# Shaping a helical minibinder against HmrR

HmrR is a helix-turn-helix transcriptional regulator from Actinomycetes, and the sequence used here may represent one domain of it.

Target sequence: MRIGEMVRRTGVAERLLRYYEEQGLLAPERLPSGYRVYDEQDVETVRRIRTLLAAGLTTDTIARVLPCVRDEGERLVPVCADLVAELRRERERITRAIDDLQASRGMLDTVIEAGPRPAPARAPAARAGGRPD

Starting minibinder, 67 residues: SQAEADNLAFDAAEELIKKMKKKKKKGGGDDDDDKEATKIKDFFLMLAMRSQGNVEALKEQISRIVN

Predicted complex (target, then binder):
Amino acid sequence: MRIGEMVRRTGVAERLLRYYEEQGLLAPERLPSGYRVYDEQDVETVRRIRTLLAAGLTTDTIARVLPCVRDEGERLVPVCADLVAELRRERERITRAIDDLQASRGMLDTVIEAGPRPAPARAPAARAGGRPD
Amino acid sequence: SQAEADNLAFDAAEELIKKMKKKKKKGGGDDDDDKEATKIKDFFLMLAMRSQGNVEALKEQISRIVN
């Protein structure tokens, strides 16, 4: 299927499909004209990418784990012996990042609440951006 | 929709990346900048995925971060 149908099937914008290709997560076939052609496997790959992104994995990590993950019914199953150990290490990193992200979110919420809003009671907060050149 | 959320997040990430490159030193180190840019894109895409297509909530969240 061409990129227009791929967008319709996956709900993923064309620019993100190109981003996934750039990051090595998709490898669509090319017609002699240069147009990308996706298949049903690419649809499933995109769905896996989106699930792993929502879990907090970076595209770099996703590229490493995708070749070793298969669907067996309703769940993803690792098929590479070393992948399980890598996934356990990544799970540990995600656990630590959850703690750090929760602290960062709390700090961001505090800064955002002190920042610009309709009410005039705003405290003087550090400006988020620098001066424009 | 989720596609709208994805586009919004990616636009915001690219705008932030552009501002960071202009504000920082120019010249050498382009490869390291690309890795940092990828991390920013992945972070905003994560936010979009977790928004479950709620474009208004995502827009508000992004505004608080990049403003």

The site on the target was mostly helical. It offered nonpolar surface at L16, Y19, L53 and A54, positive charges at R15 and R50, and hydroxyl groups at Y19, T58 and T59. The binder faced it with helices 1 and 2.

Each variant was made from the running best and compared with it. All structures and binding effects came from computation, not measurement.

## Contacts along helices 1 and 2

Were the binder to take on A3->G and D42->E, the predicted result would be a large loss of binding. A3, in helix 1, had only grazed target G11. D42, in helix 2, had rested against target T58 and hydrogen-bonded to Y19 and T59, including the T59 backbone. The variant could not be placed reliably and was discarded. Glutamate may have been too long for those bonds, or glycine may have loosened helix 1.

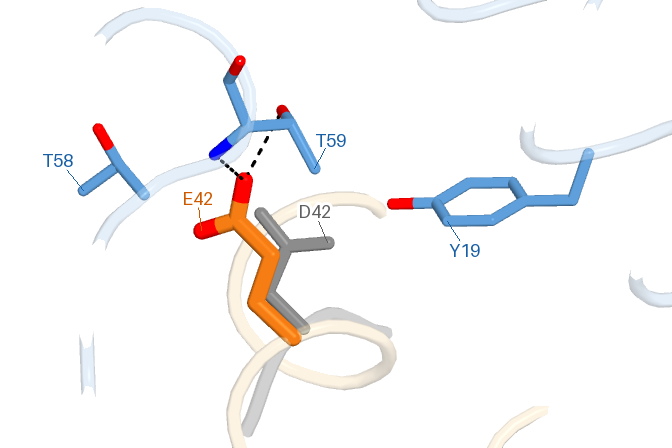
D42->E beside target Y19, T58 and T59, with the old side chain gray, the new one orange and target residues blue. These views use one predicted model apiece and draw its polar contacts as dashes; the text follows the consensus of the predictions, so the two can differ.

Predicted binding to the target, given N7->L, rose. In helix 1, asparagine had made only glancing contact with target A13 and R15, whereas leucine packed against both. A nonpolar side chain probably suited the alanine methyl group and the hydrocarbon stem of the arginine. L7 was carried forward.

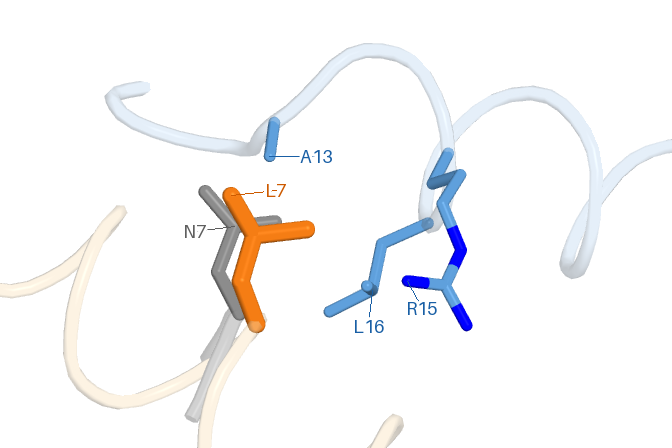
N7->L beside target A13, R15 and L16.

The M49->I variant was predicted to leave the binder far less able to bind. M49, in helix 2, had lain against target R50, L53 and A54, but with isoleucine no dependable complex emerged. Exchanging a flexible chain for a branched one may have disturbed the fit in this particular sequence, and the replacement was set aside.

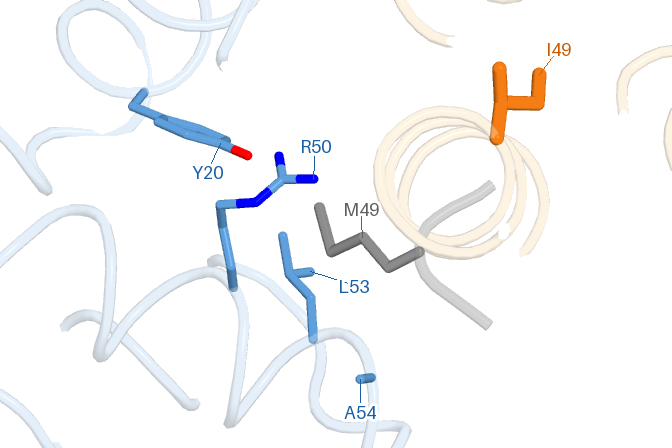
M49->I laid onto the earlier pose, with target Y20, R50, L53 and A54.

The variant with F10->I and R50->M was dropped, as it was computed to bind far worse. F10, in helix 1, had covered target R15, L16 and Y19, while binder R50, in helix 2, had hydrogen-bonded to the backbone of target A54. The new arrangement was uncertain. Isoleucine lacks the broad ring and methionine cannot donate that bond, so either could have been responsible.

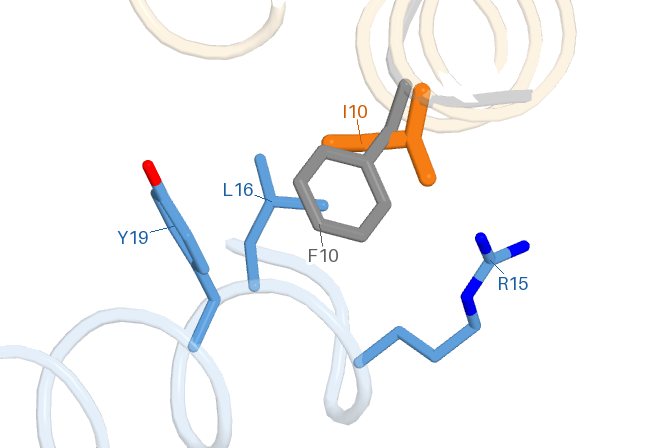
F10->I laid onto the earlier pose, with target R15, L16 and Y19.

The L45->A variant was, by prediction, a far worse binder than the running best. L45 had reached from helix 2 to target L16 and Y19, and without it the binder found no well-defined position. A methyl group was probably too small to fill this hydrophobic space, and leucine stayed.

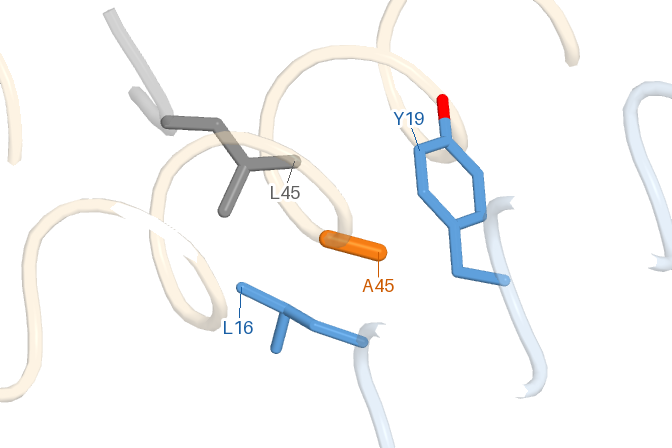
L45->A laid onto the earlier pose, with target L16 and Y19.

F10->W greatly weakened modelled binding. Phenylalanine's fit against target R15, L16 and Y19 gave way to an uncertain complex, so F10 was retained. Aromatic character alone was evidently insufficient, and the larger indole may have crowded the site.

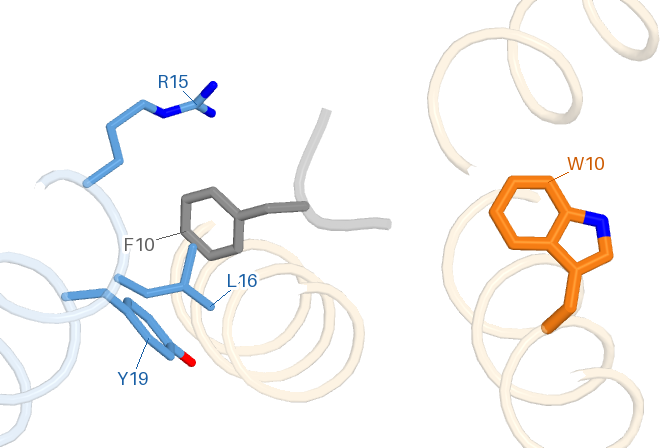
F10->W laid onto the earlier pose, with target R15, L16 and Y19.

Were the binder to adopt E14->K and M46->T, a large loss of binding would be expected. Binder E14, in helix 1, had formed a salt bridge with target R15, and M46, in helix 2, had spread over target L53, A54 and G56. The pair gave no trustworthy placement and was rejected. Lysine could have repelled the arginine, and threonine could have fallen short of the nonpolar patch, but their effects were not separated.

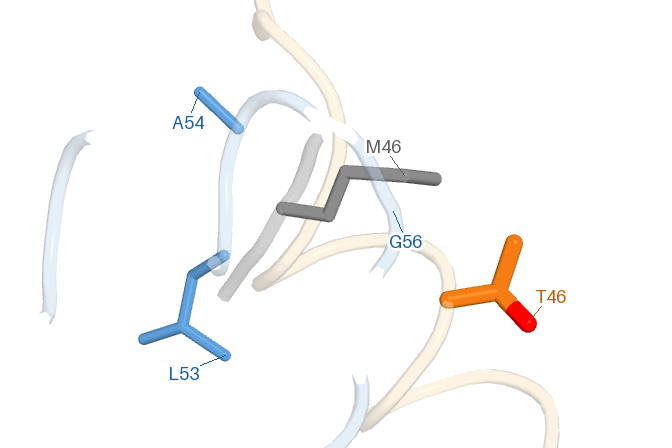
M46->T laid onto the earlier pose, with target L53, A54 and G56.

## The rim, the centre and their surroundings

Given A3->M and K24->R, both in helix 1, computed binding rose. Where alanine had just brushed target G11, methionine packed against that loop residue and A13. Position 24 had no lasting target contact before or after. The longer reach of M3 was the likelier cause, although it was never tested alone, and both replacements were kept.

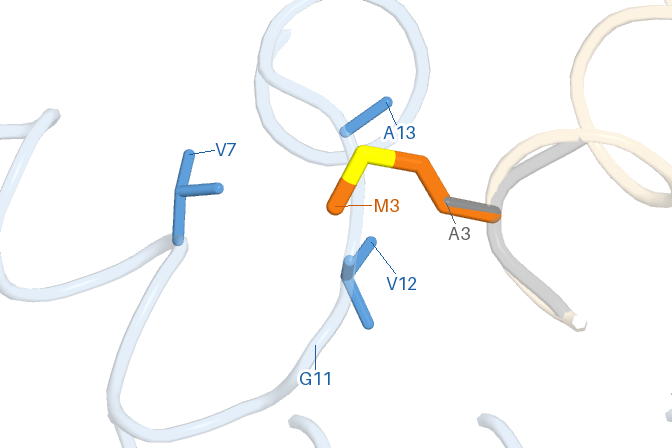
A3->M with the old binder laid onto the new pose, beside target V7, G11, V12 and A13.

The variant combining T38->A and M49->I, both in helix 2, was predicted to leave the binder better able to bind, and it became the running best. A38 preserved a hydrogen bond to target Y19, which came from the binder's backbone and needed no threonine hydroxyl. I49 met target R50, L53 and A54 as methionine had, and binder D42 gained packing against target L53. Since M49->I alone had fared badly, its effect apparently depended on context, whether A38 or the M3 and R24 acquired in between.

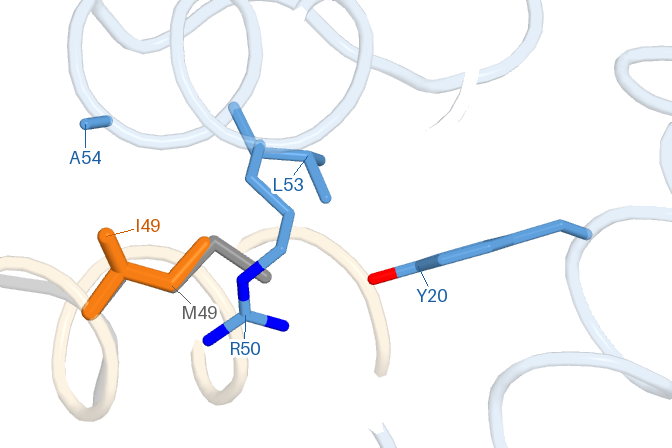
M49->I beside target Y20, R50, L53 and A54.

The variant with M20->R and F43->Y was discarded, its predicted binding being far worse. Neither M20 in helix 1 nor F43 in helix 2 had consistently touched the target, so lost contacts did not explain why the complex became uncertain. The more polar side chains may have upset the binder's own packing.

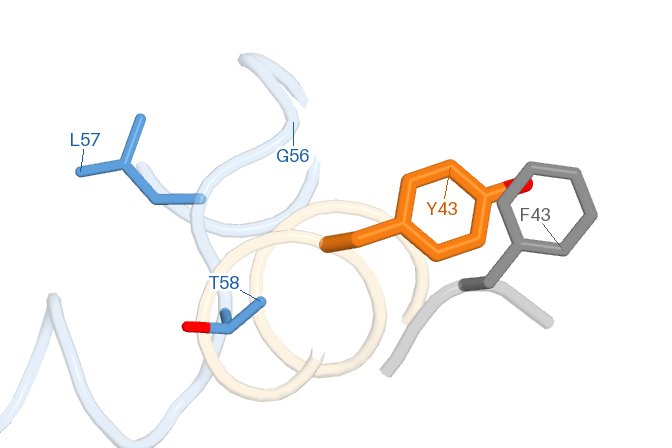
F43->Y laid onto the earlier pose, with target G56, L57 and T58.

The D31->E variant was modelled as about as good a binder as the running best. Neither side chain at this helix 2 position engaged the target, and the charge was conserved. With nothing gained, D31 remained.

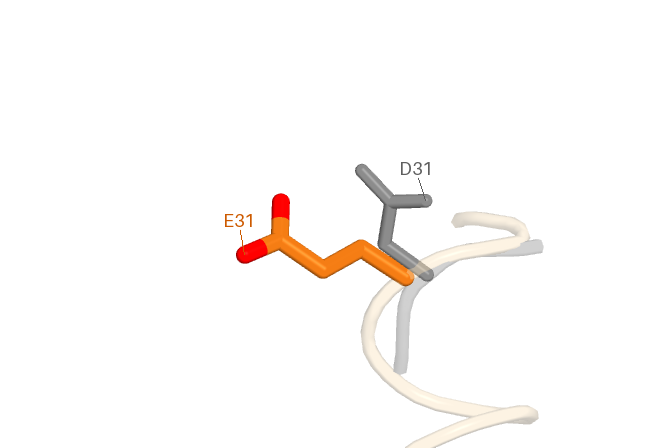
D31->E, with no target residue close enough to draw.

L45->M with I49->V, both in helix 2, sharply weakened predicted binding and was not kept. M45 still touched target L16 but exchanged Y19 for L53, while the smaller V49 held target R50 and A54 and lost L53. Binder R50 gained packing against target A54, but the bond from the A38 backbone to target Y19 disappeared, as did the packing of D42 against target L53. Together the replacements seemed to have loosened the helix's hold on Y19.

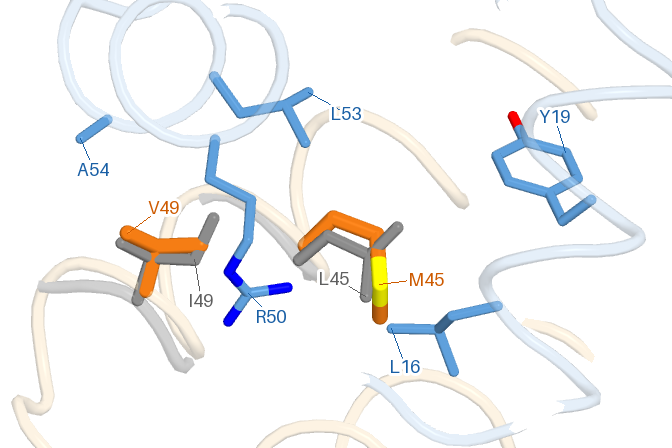
I49->V and L45->M beside target L16, Y19, R50, L53 and A54.

Were the binder to take on L7->F and A38->W, the computed result would be a large loss of binding. L7 had by then rested on target A13, and the backbone of A38 had bonded to target Y19. No reliable complex was found, and the pair was rejected. Either ring might have been too bulky so close to the target.

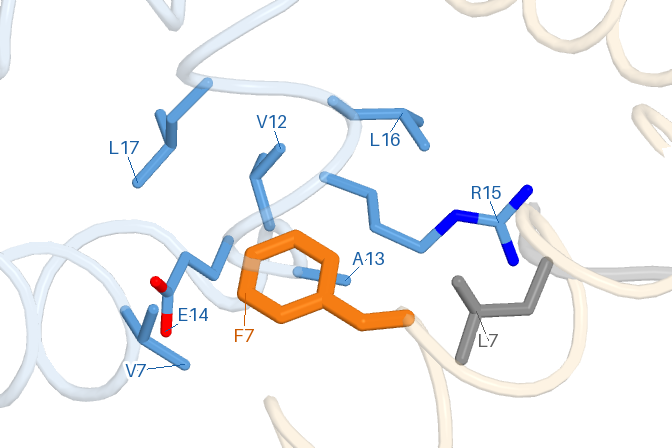
L7->F laid onto the earlier pose, with target V7, V12, A13, E14, R15, L16 and L17.

## The framework behind the interface

Modelled binding, given N54->D, dropped steeply, and the running best stood. N54 lay in the binder's loop between helices 2 and 3 and made no persistent target contact. The contacts offered no explanation for why the variant's position became uncertain.

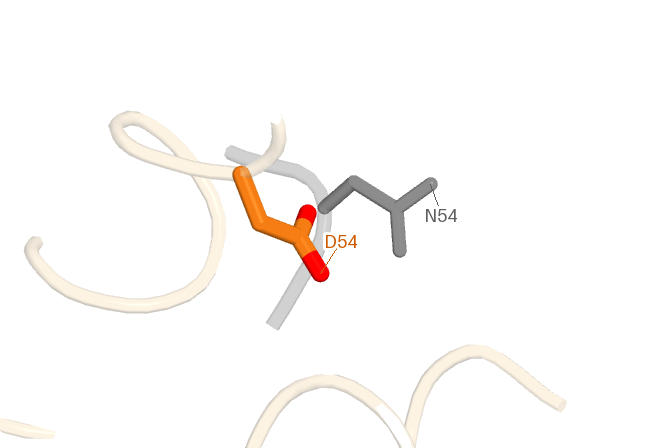
N54->D laid onto the earlier pose, with no target residue near enough to show.

The variant pairing N54->D with Q61->A was expected to leave the binder about as able to bind as before, and it was not adopted. Neither the loop position nor position 61, in helix 3, engaged the target before or after. Q61->A thus appeared to offset the cost of N54->D, for reasons the interface did not reveal.

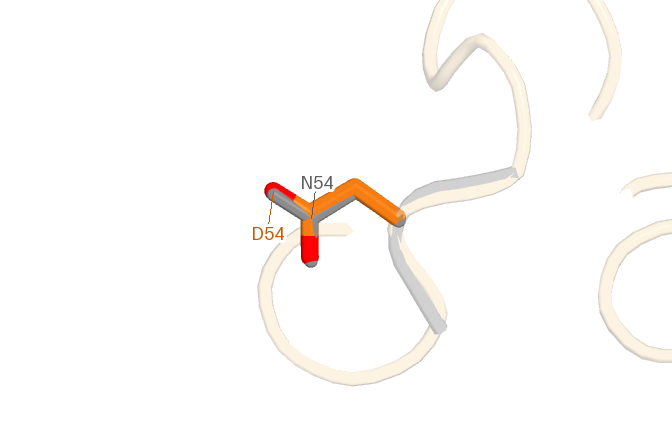
N54->D in the paired variant, with no target residue close enough to draw.

The variant with I17->V and A48->G was dropped, as it was predicted to bind far worse. I17 in helix 1 and A48 in helix 2 had made no stable target contact, yet the binder could no longer be placed with confidence. Valine removes nonpolar bulk and glycine tends to destabilize helices, so a weakened fold was plausible.

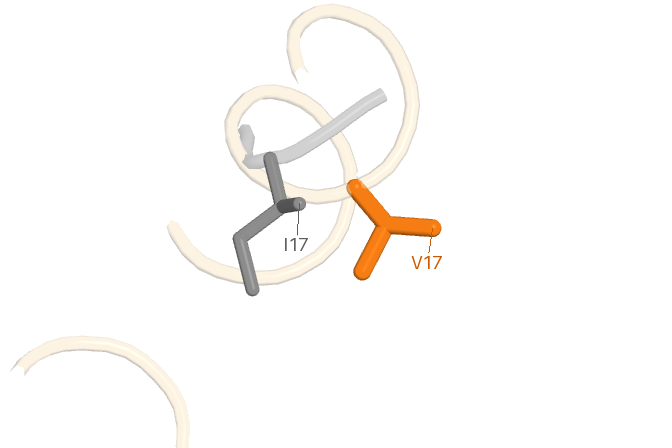
I17->V laid onto the earlier pose, with no target residue near enough to show.

The I40->T variant was computed to be a much worse binder than the running best and was rejected. I40, in helix 2, had not been part of the interface, but its replacement left the complex poorly defined. A smaller, polar side chain may have deprived the helix of internal support.

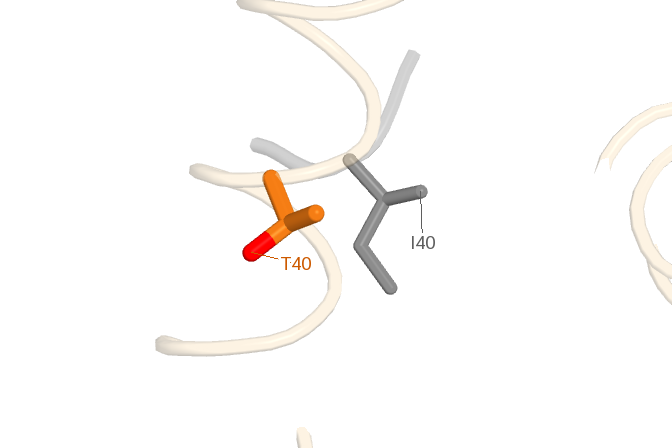
I40->T laid onto the earlier pose, with no target residue within drawing range.

D33->E with K39->R left predicted binding essentially unchanged. Both helix 2 replacements conserved charge, and neither position held a target contact before or after. They were not carried forward.

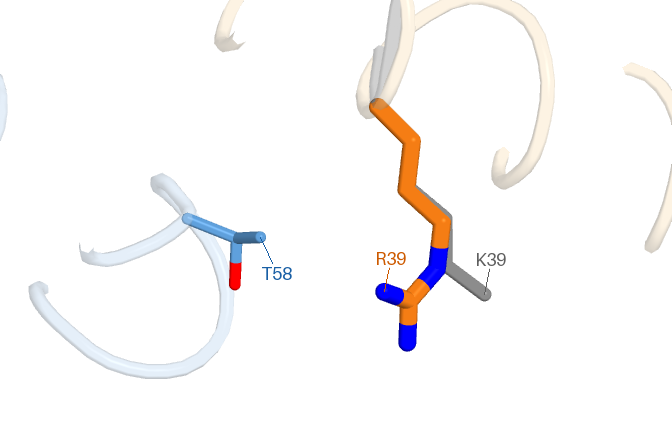
K39->R near target T58.

Were the binder to take on D33->E alone, no appreciable change in binding would be expected. Glutamate engaged the target no more than aspartate had, so D33 stayed. This also suggested that K39->R had been roughly neutral.

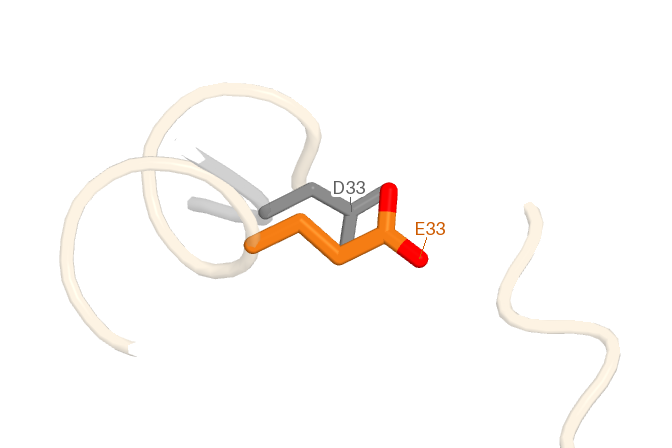
D33->E, with no target residue close enough to draw.

## The assembled interface

The best design overall carried A3->M, N7->L, K24->R, T38->A and M49->I. It was predicted to bind far better than the starting design, and its interface was modelled with confidence.

Final sequence: SQMEADLLAFDAAEELIKKMKKKRKKGGGDDDDDKEAAKIKDFFLMLAIRSQGNVEALKEQISRIVN

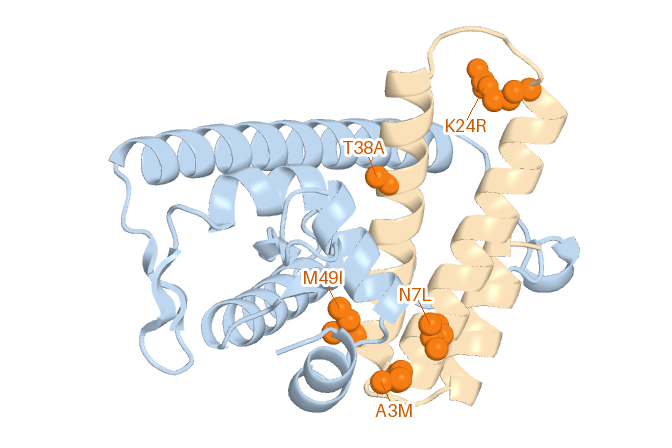
The final complex, with the target pale blue, the binder pale orange and side chains that differ from the start as orange spheres.

The predictions favored a closely fitted hydrophobic centre, with binder F10 and L45 against target L16 and Y19, and binder M46 and I49 against target L53 and A54. Isoleucine at 49 was favored only in the company of M3, R24 and A38. At the rim, they favored aliphatic side chains long enough to cover target G11 and A13, namely leucine at 7 and probably methionine at 3.

The favored design surrounded this centre with polar partners. Acidic D11 and E14 paired with target R15, and D6 with target R50. The short carboxylate of D42 bonded to target Y19 and T59, the backbone of A38 to target Y19, and binder R50 to the backbone of target A54.

The predictions argued most directly against enlarging F10, shortening L45 and putting threonine at the noncontacting I40. Paired replacements added less certain warnings against positive charge at 14, a longer acid at 42, a short polar residue at 46, bulky rings at 7 and 38, and glycine within the helices.